# Refining a minibinder against a Casjensviridae transcriptional regulator

A tyrosine on a loop between two helices was the most distinctive residue of this binding site. It belonged to the target, a transcriptional regulator from Casjensviridae (possibly a single domain of it), and in the starting model several side chains of a 91-residue minibinder gathered around its ring.

Target sequence: MRRDLTLDSLDSADARVRYLLRRIALMLDPPYGRLNAICEKYNWHETTVSRWQRLGCVPRDKASILHKDFNREIGFNLEDLVGDDIAE

Starting binder sequence: MFKELSFEELKRKMEELLREGRRFRMELELKDGRLEDIGDLTVEEIFDNEEEGYFDVVIADKDGGESFMVRIRDRPDELNIIIRVRIIEVR

Backbone model:
Amino acid sequence: MRRDLTLDSLDSADARVRYLLRRIALMLDPPYGRLNAICEKYNWHETTVSRWQRLGCVPRDKASILHKDFNREIGFNLEDLVGDDIAE
Amino acid sequence: MFKELSFEELKRKMEELLREGRRFRMELELKDGRLEDIGDLTVEEIFDNEEEGYFDVVIADKDGGESFMVRIRDRPDELNIIIRVRIIEVR
């Protein structure tokens, strides 16, 4: 399995999450990687994915769904979406 | 007025727009023949993949449109949907 080369160049967990969410969105609704395309696919609230992007992390159960559906096409690990889980 | 830019010039221009936070318009020519003119934009983020010959640019539409990411390739191929980008106006 080939890891996405852009991911290798990114130095922060936040950046990897931001990139991956956009990259997934780009696959779903080319040529514009609009985050809402993800919400539409999974029937999630329209602000859900933009909130994850601002936070720099995706909840693990949702990250698992995205990983299952897109890891073969984009080449990333579940941890790339879960990011740095900091307790608040 | 638009200015036709090479791939490298376009990348540098997008990097400049990001750094300066300037608003711009652009025209996108799509593979299916559509021309899309999108105004009042800012560049929010650039993901560069020089090794694969493309970059991704995240663009916000200040007029309340949803922000989006487009992939710009050095060499168009069968998978390219955006075949030409022109920066029309910078303000």

All structures here were modeled, and every effect on binding is an estimate that no experiment has checked.

The binder's Leu28, Glu36, Ile38, Phe68 and Val70 surrounded that tyrosine, the target's Tyr32. Other binder residues met a helical face of the target that presented Arg18, Tyr19, Arg22 and Arg23. In each round, a script altered the best design so far, called the parent, and the variant was compared with it.

## Round 1: E52K

With E52K, predicted affinity decreased. Glu52, in a binder loop, had formed a salt bridge with the target's Arg2 while resting against its Leu5. Lysine kept the leucine contact but lost the bridge. Placing a positive charge near an arginine was the likely cost, and the starting design remained the parent.

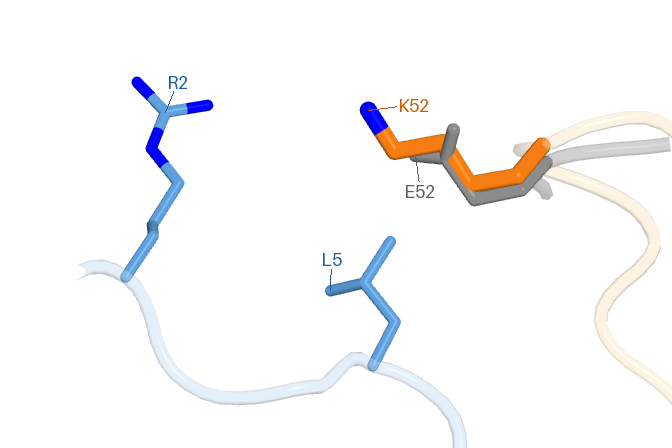
E52K is shown with the target's Arg2 and Leu5, with the old side chain gray, the new one orange and target residues blue, as in all the close-ups. The close-ups each come from a single predicted structure, whose polar contacts are dashed; the description keeps to bonds found in a majority of the models.

## Round 2: E36D

E36D was predicted to boost binding, and the variant became the parent. On the binder's second strand, both glutamate and aspartate lay against the target's Tyr32 and hydrogen-bonded to it, so these contacts did not explain the gain. Aspartate is one methylene shorter and may have made the same bond with less flexibility to give up.

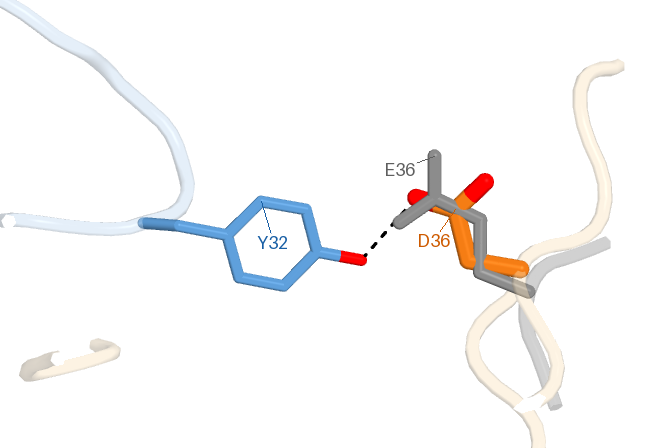
E36D is shown beside the target's Tyr32.

## Round 3: E45V

The predicted effect of E45V was negative, and it was dropped. Glu45, on the binder's third strand, had paired with the target's Arg18, whereas the short, uncharged valine made no lasting contact. The binder's Asn49 also lost its hydrogen bond to the target's Thr6. A new contact between the binder's Met69 and the target's Arg23 apparently could not make up for the missing salt bridge.

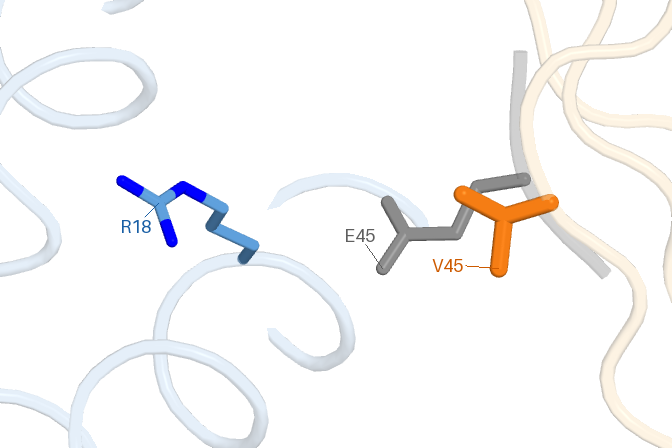
E45V is shown with the target's Arg18.

## Round 4: I81P

I81P underperformed in silico and was not kept. The binder's loop residue Ile81 had touched the target's Pro30 and Pro31, but proline reached only Pro31. Elsewhere, the binder's Glu66 lost a hydrogen bond to the backbone of the target's Leu35, and Met69 replaced Arg71 against the target's Arg23. Proline restricts the backbone, so these wider shifts may have mattered more than the local loss.

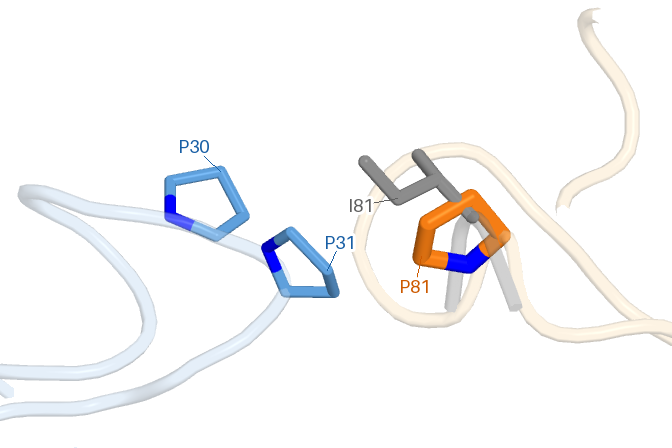
I81P is shown with the target's Pro30 and Pro31.

## Round 5: I38L, F47N, Y54Q and D56E

Together, I38L, F47N, Y54Q and D56E made predicted binding far weaker, and the parent stood. Phe47, on the binder's third strand, had spanned the target's Thr6, Leu10 and Tyr19, while asparagine reached only Thr6. The binder's Leu38 still met the target's Tyr32, and positions 54 and 56 had at most glancing contacts before or after. Losing the aromatic ring was a plausible cause, though this round could not separate the changes.

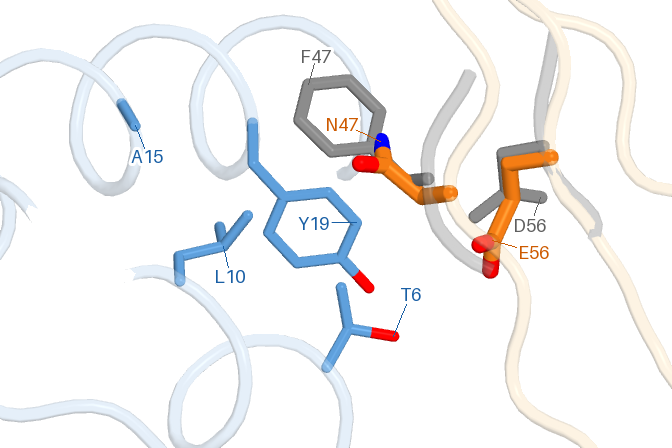
F47N and D56E are shown with the target's Thr6, Leu10, Ala15 and Tyr19.

## Round 6: I87L

I87L left predicted affinity essentially unchanged. Neither isoleucine nor its isomer leucine engaged the target from this position on the binder's sixth strand, so the swap had little to act on. The parent kept Ile87.

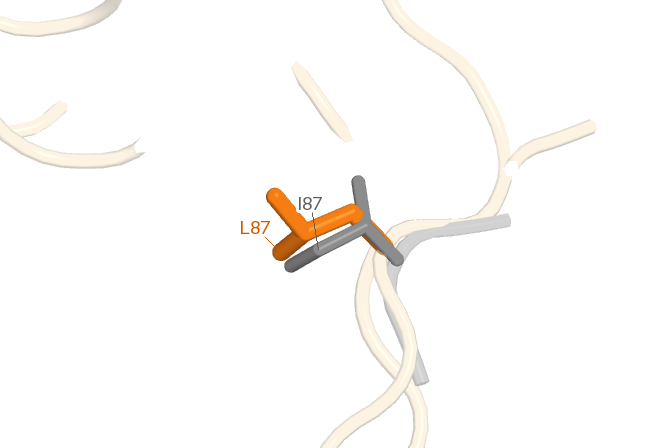
I87L is shown with no target residue near enough to be drawn.

## Round 7: F47H

F47H was predicted to diminish binding sharply and was discarded. Like asparagine before it, histidine touched the target's Thr6 but no longer its Leu10 or Tyr19. The binder's Asn49 and Glu66 also lost hydrogen bonds to the target. Because this change came alone, it showed that position 47 was sensitive in its own right, probably because a smaller, more polar ring covered the hydrophobic patch poorly.

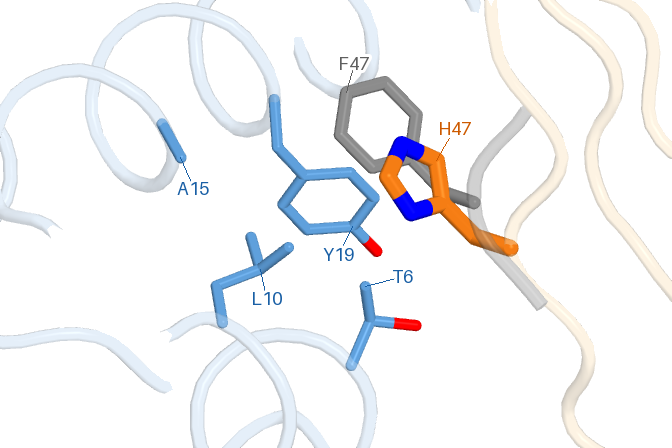
F47H is shown with the target's Thr6, Leu10, Ala15 and Tyr19.

## Round 8: F68H

Predicted affinity decreased steeply with F68H, so the parent was retained. Phe68, on the binder's fifth strand, had lain against the target's Tyr32. Histidine kept that contact, added a hydrogen bond to the tyrosine's backbone and reached the target's Arg34. The contacts alone therefore did not explain the loss. One possibility is that burying a polar ring cost more than the new bond repaid.

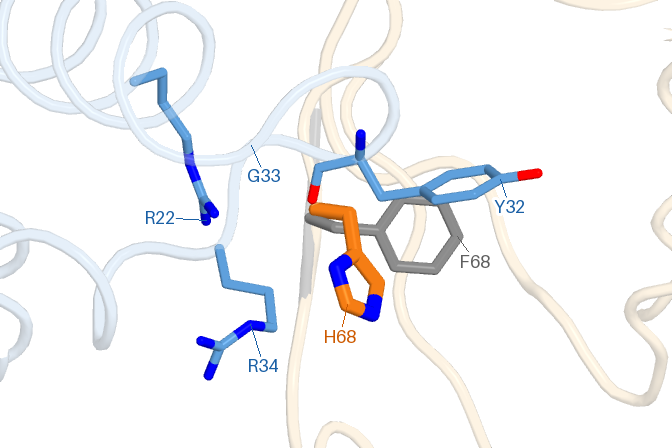
F68H is shown with the target's Arg22, Tyr32, Gly33 and Arg34.

## Round 9: F47Y

The predicted effect of F47Y was about neutral, and Phe47 stayed. Tyrosine preserved the contacts with the target's Thr6, Leu10 and Tyr19. Set beside histidine and asparagine, this suggested that the patch needed a six-membered aromatic ring and could accommodate an added hydroxyl.

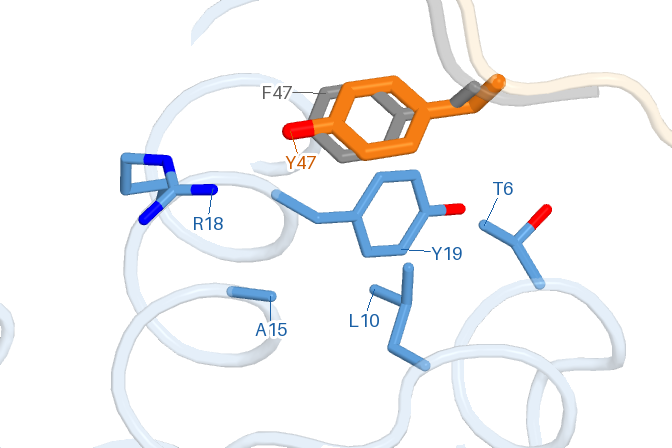
F47Y is shown with the target's Thr6, Leu10, Ala15, Arg18 and Tyr19.

## Round 10: S67M, F68H, R71M and L79R

The combination of S67M, F68H, R71M and L79R underperformed badly in silico and was rejected. The variant could not be placed reliably on the target, leaving its contacts unknown. In the parent, the binder's Ser67 had hydrogen-bonded to the target's Arg22 through both backbone and side chain, and methionine lacks the hydroxyl. R71M removed a positive charge near the target's Arg23, but any benefit was hidden in a set that included F68H, already unfavorable alone.

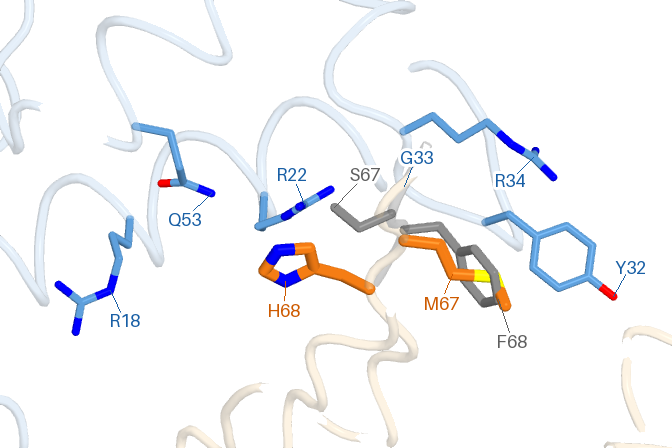
F68H and S67M are shown with the target's Arg18, Arg22, Tyr32, Gly33, Arg34 and Gln53, with the variant overlaid on the parent's pose.

## Round 11: D36F

With D36F, predicted binding was far weaker, and Asp36 was kept. This single change left the model without a dependable binding position. Aspartate and glutamate had both hydrogen-bonded to the target's Tyr32, which phenylalanine's side chain cannot do. Its bulk may also have crowded the other binder residues around the tyrosine.

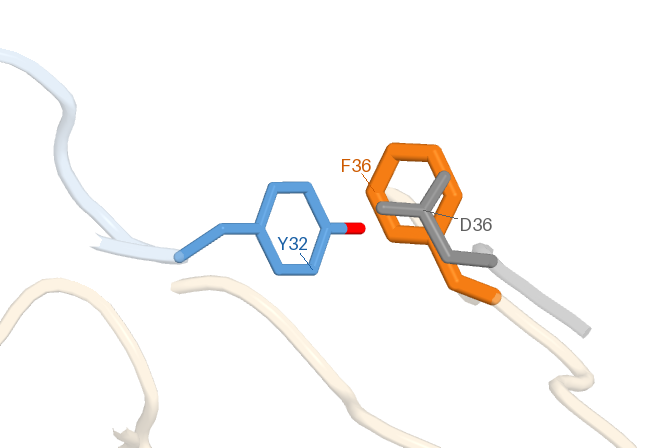
D36F is shown beside the target's Tyr32.

## Round 12: E45W, F68E, M69W and V70S

E45W, F68E, M69W and V70S had a strongly negative predicted effect and went no further. The modeled complex was too uncertain to interpret. The changes removed the acidic partner of the target's Arg18 and made two hydrophobic neighbors of its Tyr32 polar. They also enlarged the binder's Met69, which had lain along the target's Arg22 and made a backbone-to-backbone hydrogen bond with its Gly33. Any of these could have contributed.

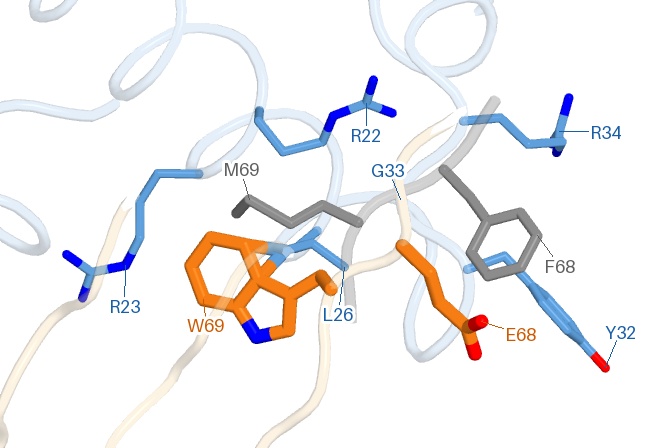
M69W and F68E are shown with the target's Arg22, Arg23, Leu26, Tyr32, Gly33 and Arg34.

## Round 13: L30M, N49G, E66Y and R71W

Predicted affinity fell a long way with L30M, N49G, E66Y and R71W, and the parent was unchanged. Again, no trustworthy arrangement of the complex emerged. In the parent, the binder's Glu66 had hydrogen-bonded to the backbone of the target's Leu35 and Asn36, and its Asn49 to the target's Thr6. Replacing these polar groups while adding two large rings may have spoiled the fit, but no single change could be blamed.

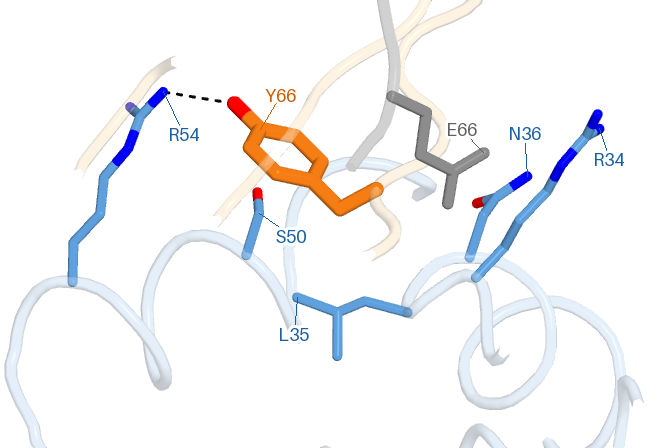
E66Y is shown with the target's Arg34, Leu35, Asn36, Ser50 and Arg54.

## Round 14: K3L, L30F, I38F and E51I

The variant carrying K3L, L30F, I38F and E51I outperformed the parent in silico and replaced it, with all four changes carried forward. The binder's Phe30 met the target's Pro31, Phe38 met its Tyr32, and Ile51 met its Leu5, just as their predecessors had. Position 3 stayed clear of the target.

Aromatic rings stack well on proline and tyrosine, and isoleucine is a better chemical match for leucine than glutamate is. The gain may thus have come from better-suited side chains at existing contacts, although none was tested alone. Meanwhile, the binder's Met69 gained contact with the target's Arg23, and its Ile81 and Ile82 lost touch with the target's Pro31.

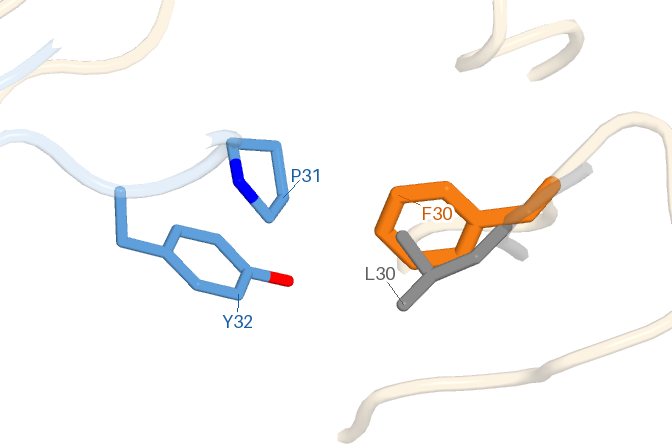
L30F is shown with the target's Pro31 and Tyr32.

## Round 15: F38P, Y54I, F68Y and I81P

F38P, Y54I, F68Y and I81P were predicted to diminish binding greatly and were set aside. Proline at binder position 38 only grazed the target's Tyr32 and, lacking a backbone NH, may have disturbed its strand. The binder's Tyr68 kept the Tyr32 contact and extended to the target's Gly33 and Arg34, while Ile54 and Pro81 made no persistent contact. F38P was a reasonable suspect, but the other changes could not be cleared.

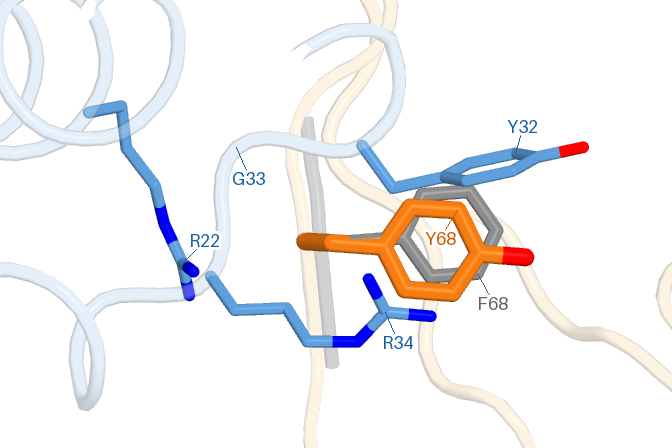
F68Y is shown with the target's Arg22, Tyr32, Gly33 and Arg34.

## Round 16: L28Y

L28Y made predicted binding much weaker, so Leu28 remained. On the binder's first strand, either residue touched the target's Tyr32. With tyrosine, the binder's Phe30 also reached Tyr32, and its Glu66 traded hydrogen bonds to the backbone of the target's Leu35 and Asn36 for a salt bridge with Arg34. The contacts offered no clear cause, but the larger, more polar side chain may have overfilled the space around Tyr32.

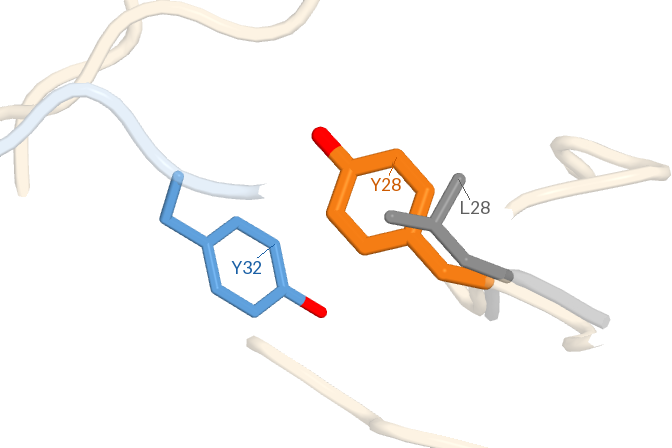
L28Y is shown beside the target's Tyr32.

## Round 17: N49D, D56A, F68L and M69D

The predicted effect of N49D, D56A, F68L and M69D was strongly negative, and none was adopted. The model gave no credible placement for this variant. F68L removed a ring beside the target's Tyr32, and M69D shortened a side chain that had lain along its Arg22 and Arg23. An acid might seem suited to arginines, but their long stems also offer nonpolar surface, which methionine may have matched better. The individual effects remained unresolved.

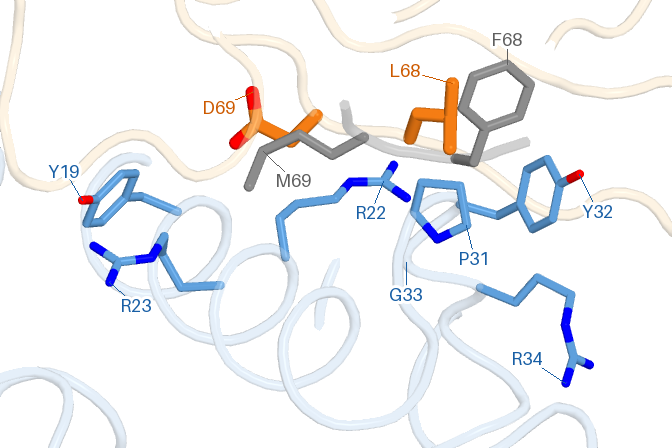
M69D and F68L are shown with the target's Tyr19, Arg22, Arg23, Pro31, Tyr32, Gly33 and Arg34.

## Round 18: G64R

With G64R, predicted binding held about level, and the parent was kept. Gly64, in a binder loop, had made no stable contact, whereas arginine brought a like charge near the target's Arg34. The binder's Glu66 formed a salt bridge with Arg34 and gave up its hydrogen bonds to the backbone of the target's Leu35 and Asn36. These effects may have canceled. They also suggested that the similar Glu66 switch in round 16 was not enough to explain that loss.

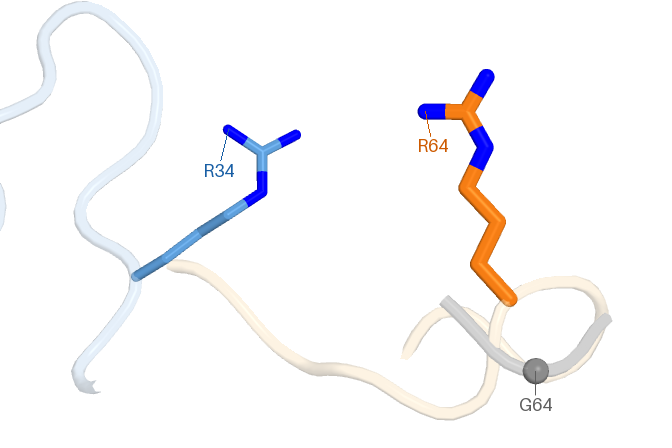
G64R is shown with the target's Arg34.

## The final design

The best design was the variant from round 14, which differed from the start by K3L, L30F, E36D, I38F and E51I. Its predicted binding was stronger than the starting design's, and its interface was modeled with confidence.

Final binder sequence: MFLELSFEELKRKMEELLREGRRFRMELEFKDGRLDDFGDLTVEEIFDNEIEGYFDVVIADKDGGESFMVRIRDRPDELNIIIRVRIIEVR

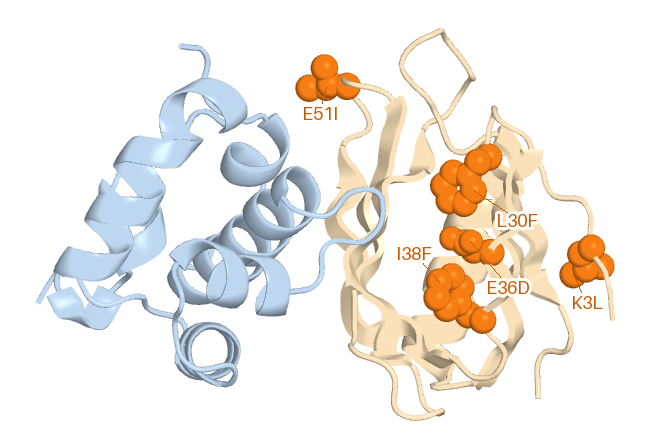
The whole final complex is shown with the target pale blue, the binder pale orange and the side chains that differ from the start as orange spheres.

## What this target wants from a binder

The predictions favored a snug, mostly hydrophobic surround for the target's Tyr32, built from the binder's Leu28, Phe38, Phe68 and Val70, with a short acid at position 36 supplying a hydrogen bond. Phe30 against the target's Pro31 and Ile51 against its Leu5 also belonged to the best design, though they and Phe38 were supported only as a group. On the target's Leu10 and Tyr19, the models preferred phenylalanine or tyrosine at binder position 47.

They also favored an acid at binder position 45 facing the target's Arg18, and glutamate over lysine at position 52, although the final model no longer showed its salt bridge to the target's Arg2. The binder's Ser67 and Met69 held the target's Arg22 and Gly33, and its Asn49 and Glu66 added hydrogen bonds, but none of these was varied alone.

The changes to avoid, according to the predictions, were histidine at binder position 47 or 68, a bulky ring at 28 or 36, and proline at 81. Extra contacts were no guarantee of higher predicted affinity, and matching the size and polarity of each side chain to its patch of the target appeared to matter more.